# Fitting a two-helix minibinder to a Roseibium acetyltransferase

A tyrosine stands out from one of the strands of this GNAT family N-acetyltransferase from Roseibium, offering a broad ring for a binder to lean on. The site around it takes in neighboring strands, loops and a helical patch.

Target sequence: MLQPARTWFRTKRQKSCNEPFSGVSGLSGTFRPLRGDEKSAFRDLLLRLDPESRRNRFAMTVDDSFLVSYAETSFAQSPVIFGYFEDGVLRGTAELRTLPEPHMAEAAFCVEKGWRRNGVGTRLMDALLNEARDLQIEHIYISCLAANHTMQALARKFAARLTYQSGDMIGLIKAPKARMKDWIRNNVARTLFQPRRLASAASGQQS

Starting binder, 71 residues: NKKKIERKIKIIKYILKIIEYIIAKLRKALFNSKISKKKKKKIQKLIQIFWKIYLNLMVKLHKLEKKLQNL

Structure prediction before any mutation:
Amino acid sequence: MLQPARTWFRTKRQKSCNEPFSGVSGLSGTFRPLRGDEKSAFRDLLLRLDPESRRNRFAMTVDDSFLVSYAETSFAQSPVIFGYFEDGVLRGTAELRTLPEPHMAEAAFCVEKGWRRNGVGTRLMDALLNEARDLQIEHIYISCLAANHTMQALARKFAARLTYQSGDMIGLIKAPKARMKDWIRNNVARTLFQPRRLASAASGQQS
Amino acid sequence: NKKKIERKIKIIKYILKIIEYIIAKLRKALFNSKISKKKKKKIQKLIQIFWKIYLNLMVKLHKLEKKLQNL
């Protein structure tokens, strides 16, 4: 039984000294992987995309028939699709697709226009990165709308290297592998005491 | 007719794997070395072209598999 990404990130809005005022609203929805029987929800999200969003996501003009086929194929070929559900409706996704080259994956994000600036992307990225680490993926390539400044800021928040060509952005996120030489060279990294890293190291030691 | 469709499916699956490999190598080259801006631009354009071909073939594969299922 595979467990999806662990919930080590906070989904609850916190009040702190960094909060500007008490009127700030938070997200009320749920972040989880899509189940196999939720193909229709993914299809319906894609079908709600306006023509510009479709073109930017797929780098070509696509019709409804294409989107239906894509949604069905993604469930057959992609091991994980994370979703943000609000009031039972899928509003955003992050697809993680492993590549034939070991330790490589591609990620694709699709967030409905009304939810692009509300932290949905950040939480979807966190879930995707946790899964990528569990799959021992070292390099994650992302492509998104060149005009999506929120997604660009999100990619930079996660230390992505970005390149821009012809209205498209391609980003690379490098996940740390167990790099003993980097750890030794740069002193003790505080990350050694993260629960997830420690648990992974313990499970593979038996002979 | 049935054999013809099965042959097309096999060929398309093989081509899709080749394209995935090519895209992976191009992405590696794009980020792995200090390459000129001109070469970087060329590589990124090639990735776009192969990605479009990949998506169209993936949809074609799905339609053929559905057709075979109904035979």
């Amino acid at each position: 039984m595979l467990q999806p990404a662990r919930t080590w990130f906070r989904t609850k809005r916190q009040k702190s000294c960094n909060e500007p005022f008490s009127g700030v609203s938070g997200l009320s929805g749920t972040f989880r992987p899509l189940r196999g029987d939720e193909k229709s929800a993914f299809r319906d999200l894609l079908l709600r995309l306006d023509p510009e969003s479709r073109r930017n996501r797929f780098a070509m003009t696509v019709d409804d028939s294409f989107l239906v086929s894509y949604a069905e194929t993604s469930f057959a070929q992609s091991p994980v699709i994370f979703g943000y559900f609000e009031d039972g409706v899928l509003r955003g996704t992050a697809e993680l697709r492993t590549l034939p080259e070991p330790h490589m994956a591609e990620a694709a994000f699709c967030v409905e226009k009304g939810w692009r600036r509300n932290g949905v992307g950040t939480r979807l990225m966190d879930a995707l990165l946790n899964e990528a680490r569990d799959l021992q993926i070292e390099h994650i390539y992302i492509s998104c709308l060149a005009a999506n400044h929120t997604m660009q800021a999100l990619a930079r928040k996660f230390a992505a290297r970005l390149t821009y060509q012809s209205g498209d952005m391609i980003g690379l996120i490098k996940a740390p592998k167990a790099r003993m030489k980097d750890w030794i060279r740069n002193n003790v990294a505080r990350t050694l005491f993260q629960p997830r890293r420690l648990a992974s190291a313990a499970s593979g030691q038996q002979s | 007719n049935k054999k013809k469709i099965e042959r097309k499916i096999k060929i398309i699956k093989y081509i899709l794997k080749i394209i995935e490999y090519i895209i992976a190598k191009l992405r590696k080259a794009l980020f792995n070395s200090k390459i000129s801006k001109k070469k970087k631009k060329k590589i990124q354009k090639l990735i776009q072209i192969f990605w479009k071909i990949y998506l169209n073939l993936m949809v074609k594969l799905h339609k053929l598999e559905k057709k075979l299922q109904n035979l």

At the start, the binder's first helix sets Arg27 and Phe31 against that target tyrosine, Tyr141. Its second helix runs from the target's Gln165 and Ile170 to the helical patch around Phe66 and Tyr70.

Each variant is made from the best design so far, the incumbent, and compared with it. All replacements are in the binder. Every structure and outcome here is a computed prediction, not a laboratory measurement.

Variant 1. Q: What does N56L do in the second helix? A: Predicted binding is essentially unchanged, so the starting design stays. The binder's Asn56 has no consistent partner, and leucine only grazes the target's Met60. Minor contacts come and go elsewhere. A more hydrophobic side chain probably offers little when it can hardly reach the target.

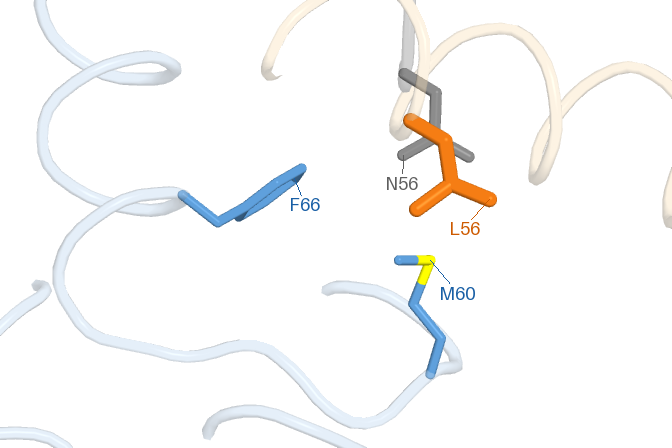
N56L beside the target's Met60 and Phe66, with the old side chain in gray, the new one in orange and target residues in blue. These views use one predicted model apiece and draw its polar contacts as dashes; the description keeps to bonds found in a majority of the models.

Variant 2. Q: How do E20Q, K41H and L55K fare together? A: They are predicted to diminish binding and are dropped. In the incumbent, Glu20 meets the target's Pro100, Lys41 meets its Gln165, and Leu55 nestles among its Met60, Phe66 and Tyr70. The variant cannot be placed reliably. Putting a charged lysine in that hydrophobic patch is a plausible cause, though the three effects cannot be separated.

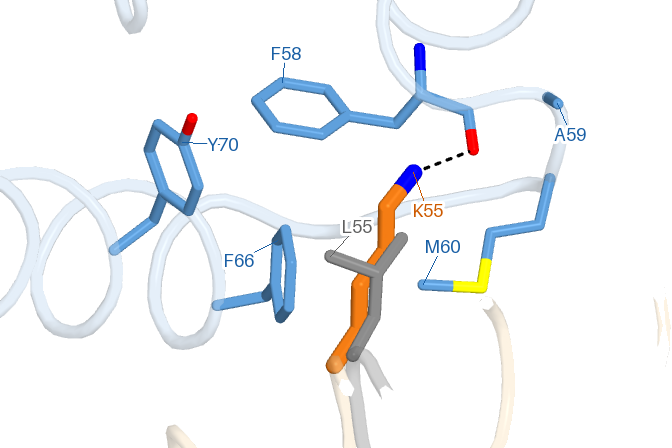
L55K with the target's Phe58, Met60, Phe66 and Tyr70.

Variant 3. Q: What comes of L16Q, L26N and Q44F? A: This trio is predicted to boost binding and becomes the incumbent. The binder's Gln44 touches Gln165 and Ile170 on the target's strands, and phenylalanine extends that reach to Thr163, Tyr164 and Asp168. In the first helix, Gln16 brushes the target's Gln77 where leucine had no regular partner, while position 26 stays disengaged. The ring's wider coverage is the likeliest explanation, but Q44F is not tested alone.

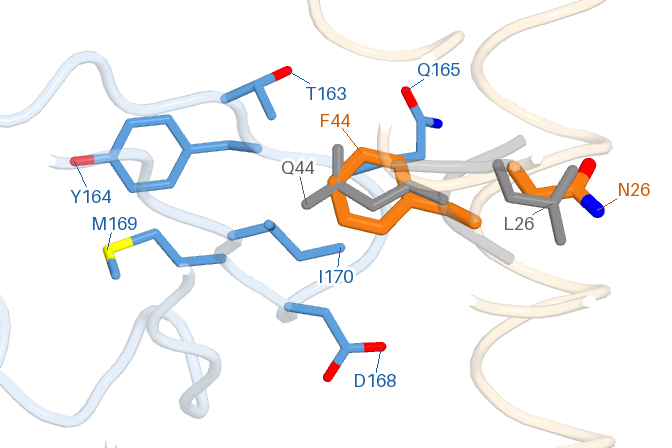
Q44F and L26N, with target residues including Thr163, Tyr164, Gln165 and Ile170.

Variant 4. Q: What happens with F31M, F44R and M58I? A: Predicted binding diminishes sharply, and the incumbent stands. The binder's Phe31 normally lies against target strand residues including Tyr141, Ile170 and Leu172, with its Phe44 covering the adjoining surface. Its Met58 rests on the target's Phe66, Tyr70 and Thr73. No dependable arrangement emerges for the variant. Trading two flat rings for flexible chains, one of them charged, may undo the packing on the strands, and isoleucine could add to the damage.

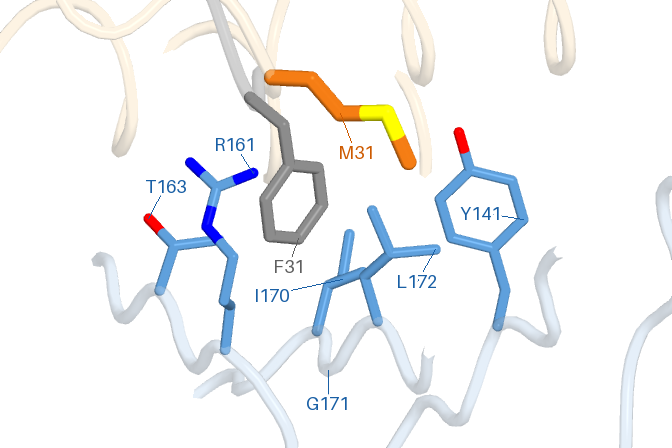
F31M overlaid on the earlier design's pose, near the target's Tyr141, Arg161, Ile170 and Leu172.

Variant 5. Q: And M58D by itself? A: This single replacement is predicted to diminish binding greatly and is discarded. The binder's Met58 lays a long, nonpolar chain across the target's Phe66, Tyr70 and Thr73, whereas aspartate leaves the whole binder's position uncertain. A short, charged side chain is costly to remove from water and probably cannot supply the same packing.

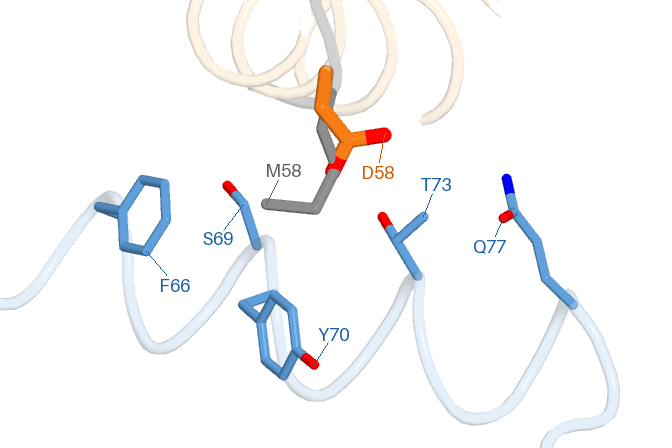
M58D overlaid on the earlier design's pose, with the target's Phe66, Tyr70 and Thr73.

Variant 6. Q: Where do R27Q and F44Y lead? A: They lead to a steep fall in predicted binding, so neither is kept. The incumbent's Arg27 forms a salt bridge with the target's Glu106 and leans on its Tyr141. Glutamine gives up that charge, while tyrosine adds a hydroxyl to a ring already fitted against the target's strands. Either could matter, and there is no trustworthy model of the complex to tell them apart.

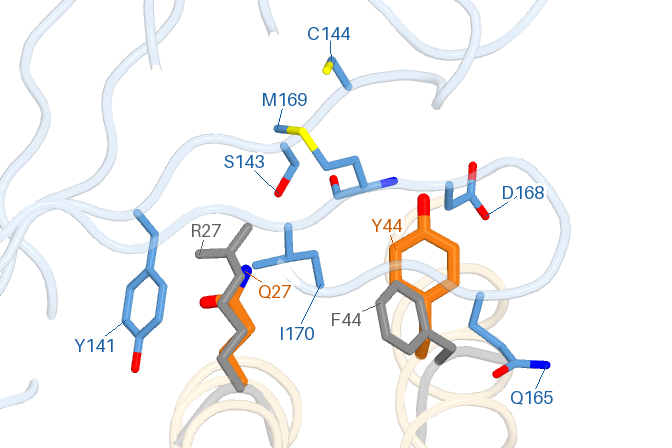
F44Y and R27Q overlaid on the earlier design's pose, with the target's Tyr141, Ser143, Gln165 and Ile170.

Variant 7. Q: What does V59P do to the interface? A: Proline is predicted to boost binding and is carried forward. The binder's Val59 touches the target's Phe66, and proline reaches its Ser69 as well. Elsewhere, the binder's Lys28 gains a salt bridge to the target's Glu101, Leu55 regains the target's Tyr70, and Leu61 takes over from Met58 against the target's Thr73. Proline usually disrupts a helix, so the benefit may come from a small bend that reseats the binder.

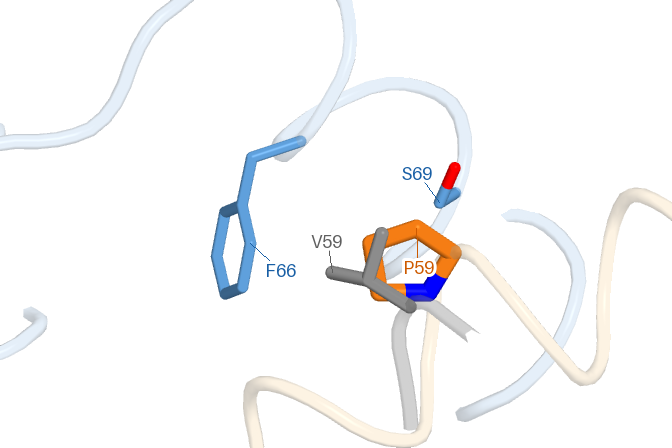
V59P next to the target's Phe66 and Ser69.

Variant 8. Q: How does L30I compare? A: A boost in predicted binding makes this the new incumbent. The binder's Leu30 only skims the target's Thr163 and Ile170, but isoleucine settles against Thr163. Branching closer to the backbone may put its bulk where the strand can meet it. The binder also gains a hydrogen bond from His62 to the target's Ser69 and loses one from Lys40 to the backbone of the target's Tyr164.

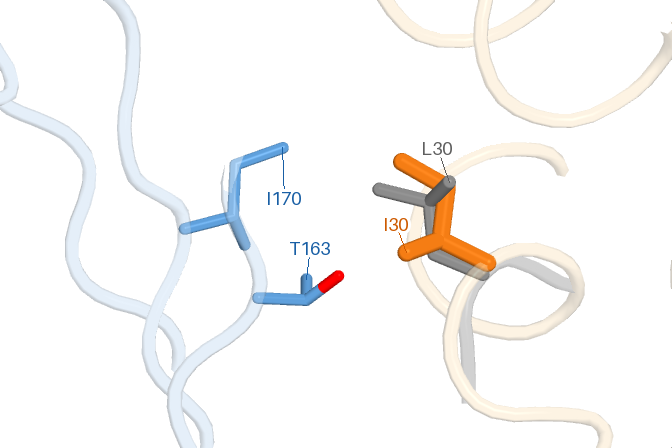
L30I with the target's Thr163 and Ile170.

Variant 9. Q: What is the effect of L55F? A: It is predicted to diminish binding, and leucine stays. Phenylalanine retains leucine's contacts with the target's Met60, Phe66 and Tyr70 and adds the target's Phe58. However, the binder's Ala24 parts from the target's Leu99, and its His62 loses the hydrogen bond to the target's Ser69. The bigger ring may win local contact at the expense of the overall fit.

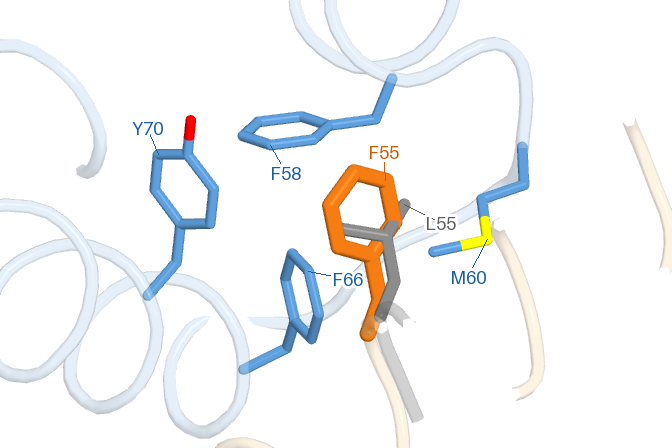
L55F among the target's Phe58, Met60, Phe66 and Tyr70.

Variant 10. Q: What about Q16A with K41R? A: The pair is predicted to diminish binding severely and is set aside. By now the binder's Gln16 hydrogen-bonds to the target's Gln77, and its Lys41 lies along the target's Gln165. Alanine's side chain cannot make that bond, and arginine has a bulkier tip than lysine. With no reliable placement for the variant, both explanations remain guesses.

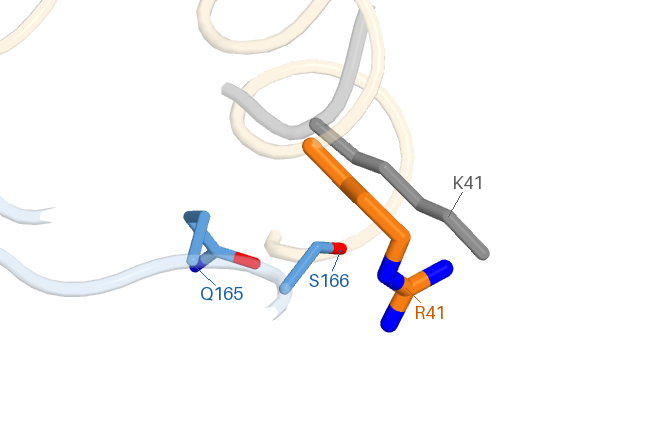
K41R near the target's Gln165 and Ser166.

Variant 11. Q: How do Q16K and R27H turn out? A: Binding is predicted to diminish markedly, leaving the incumbent in place. The binder's Lys16 preserves the hydrogen bond to the target's Gln77. Its His27 touches the target's Tyr141 and Ile170 but lacks arginine's salt bridge to Glu106 and hydrogen bond to Ser143. Farther away, the binder's Pro59, Leu61 and His62 all lose contacts with the helical patch, suggesting a shift that spreads beyond the replaced residues.

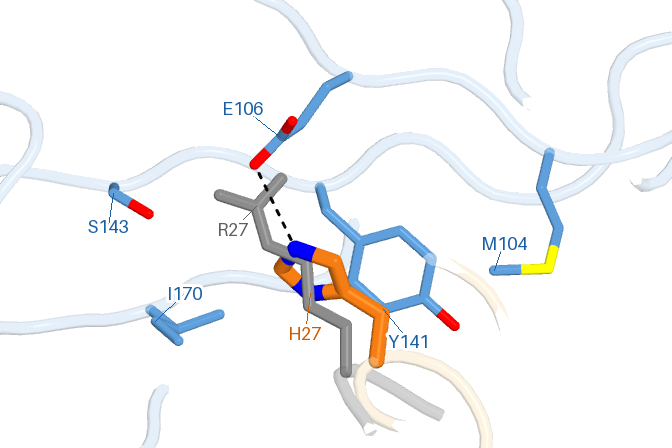
R27H with the target's Glu106, Tyr141, Ser143 and Ile170.

Variant 12. Q: What follows from Y21H, R27W and W51Y? A: Predicted binding is greatly diminished, and all three are dropped. In the incumbent, Tyr21 rests on the target's Pro100, Arg27 engages its Glu106, Tyr141 and Ser143, and Trp51 just reaches its Glu106. The variant finds no convincing seat. Tryptophan may be too bulky at position 27, although the other replacements could share the blame.

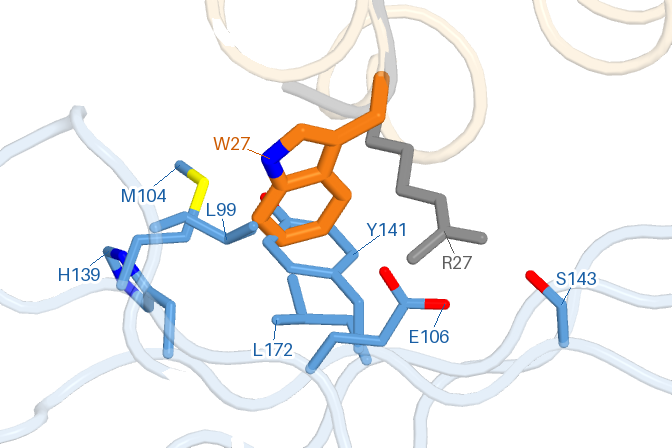
R27W overlaid on the earlier design's pose, with the target's Met104, Glu106, Tyr141 and Ser143.

Variant 13. Q: What do K52R, M58L and P59G do in the second helix? A: Together they are predicted to diminish binding by a wide margin, so none survives. The binder's Lys52 has only a glancing contact with the target's Ala59 and Met60. Its Met58 sits on the target's Tyr70 and Thr73, and its Pro59 on the target's Phe66 and Ser69. The new contacts are too uncertain to read, but flexible glycine could loosen the helix and branched leucine could fit less well than methionine.

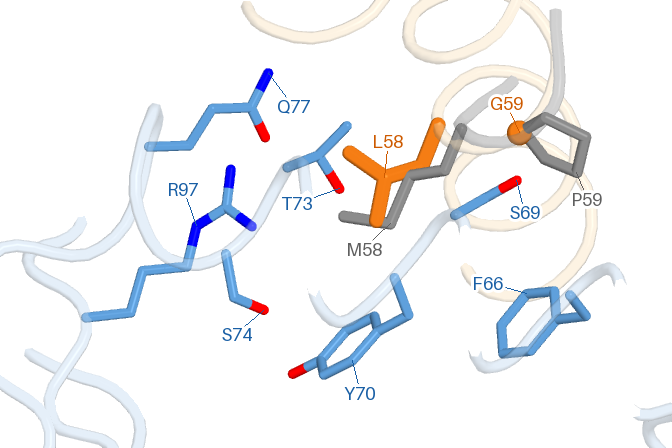
M58L and P59G with the target's Phe66, Ser69, Tyr70 and Thr73.

Variant 14. Q: And Y21M, K28I and I30N in the first helix? A: A large loss of binding is predicted, and the incumbent holds. The binder's Met21 still meets the target's Pro100, and its Ile28 touches the target's Glu101 as well as lysine's partner Met104. Its Asn30, however, gives up isoleucine's hold on the target's Thr163 and only brushes Gln165 and Ile170. The binder's Phe44 also loses the target's Thr163 and Tyr164, and its Lys41 loses the target's Gln165. These clustered losses point toward the polar asparagine without isolating it.

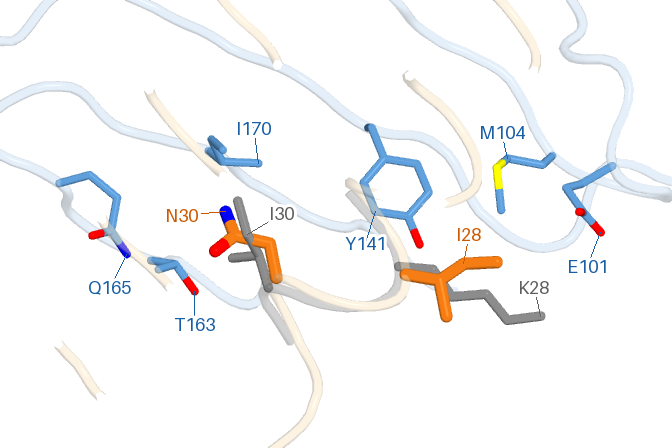
K28I and I30N with the target's Glu101, Met104, Thr163 and Ile170.

Variant 15. Q: How does M58F fare? A: It is predicted to boost binding and joins the incumbent. The binder's new Phe58 keeps methionine's contacts with the target's Tyr70 and Thr73 and adds Ser74. Hydrogen bonds also appear, including one from the binder's His62 to the target's Glu72 and a restored one from its Lys40 to the target's Tyr164 backbone. A broad, nonpolar ring seems to suit this surface, consistent with aspartate's poor showing.

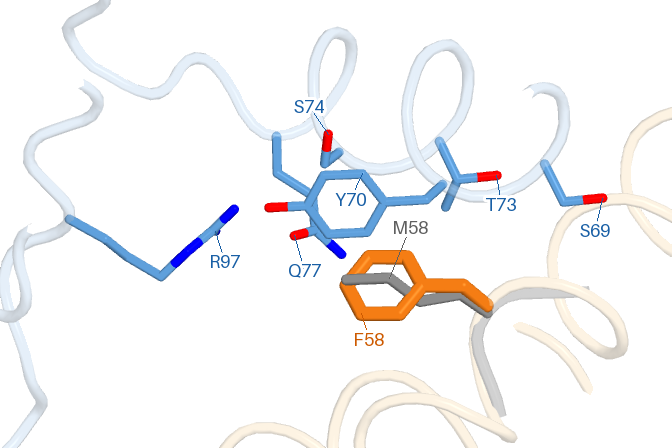
M58F beside the target's Tyr70, Thr73 and Ser74.

Variant 16. Q: What results from Y21K and R27V? A: Predicted binding gets a boost, and both are kept. The binder's Lys21 rests on the target's Pro100, as tyrosine did. Its Val27 stays against the target's Tyr141 while giving up the polar links to Glu106 and Ser143. The binder's Glu20, Ile23 and Ala24 pick up the target's Leu99, Tyr141 and Glu101, respectively, although its Phe31 leaves that tyrosine and its Lys40 loses hydrogen bonds. Compact valine may let the first helix settle closer than glutamine, histidine or tryptophan would, but none of these is tested alone.

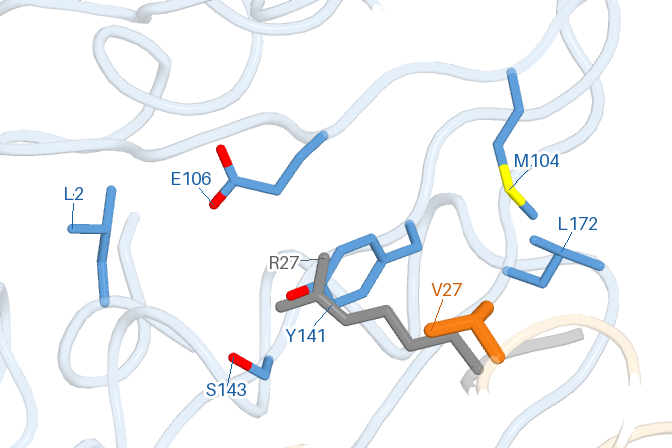
R27V with the target's Met104, Glu106, Tyr141 and Ser143.

This last variant is the best overall and is predicted to bind far better than the start. It carries L16Q, Y21K, L26N, R27V, L30I, Q44F, M58F and V59P.

Final binder: NKKKIERKIKIIKYIQKIIEKIIAKNVKAIFNSKISKKKKKKIFKLIQIFWKIYLNLFPKLHKLEKKLQNL

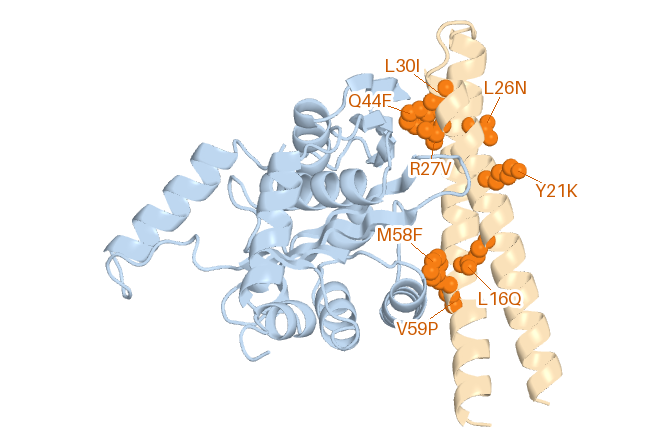
The whole final complex, with the target in pale blue, the binder in pale orange and side chains that differ from the start as orange spheres.

So what does this target want? On its strands, around Thr163 and Ile170, the predictions favor nonpolar cover: phenylalanines at binder positions 31 and 44, with isoleucine at 30. On its helical patch, they favor leucine at binder position 55, phenylalanine at 58 and proline at 59. At the edges, the favored design uses its polar Gln16, Lys28, Gln48 and His62 to bond with the target's Gln77, Glu101, Asp168 and Ser69, respectively. Opposite the target's Tyr141, a small valine at binder position 27 serves without a salt bridge, at least alongside Lys21.

The predictions argue most directly against aspartate at binder position 58 and phenylalanine at 55. More tentatively, because those replacements come in groups, they discourage polar or charged side chains at 30, 44 and 55, removing the ring at 31, alanine at 16, glycine at 59, and glutamine or a ring at 27. They favor side chains sized so that both helices can rest on the target at once.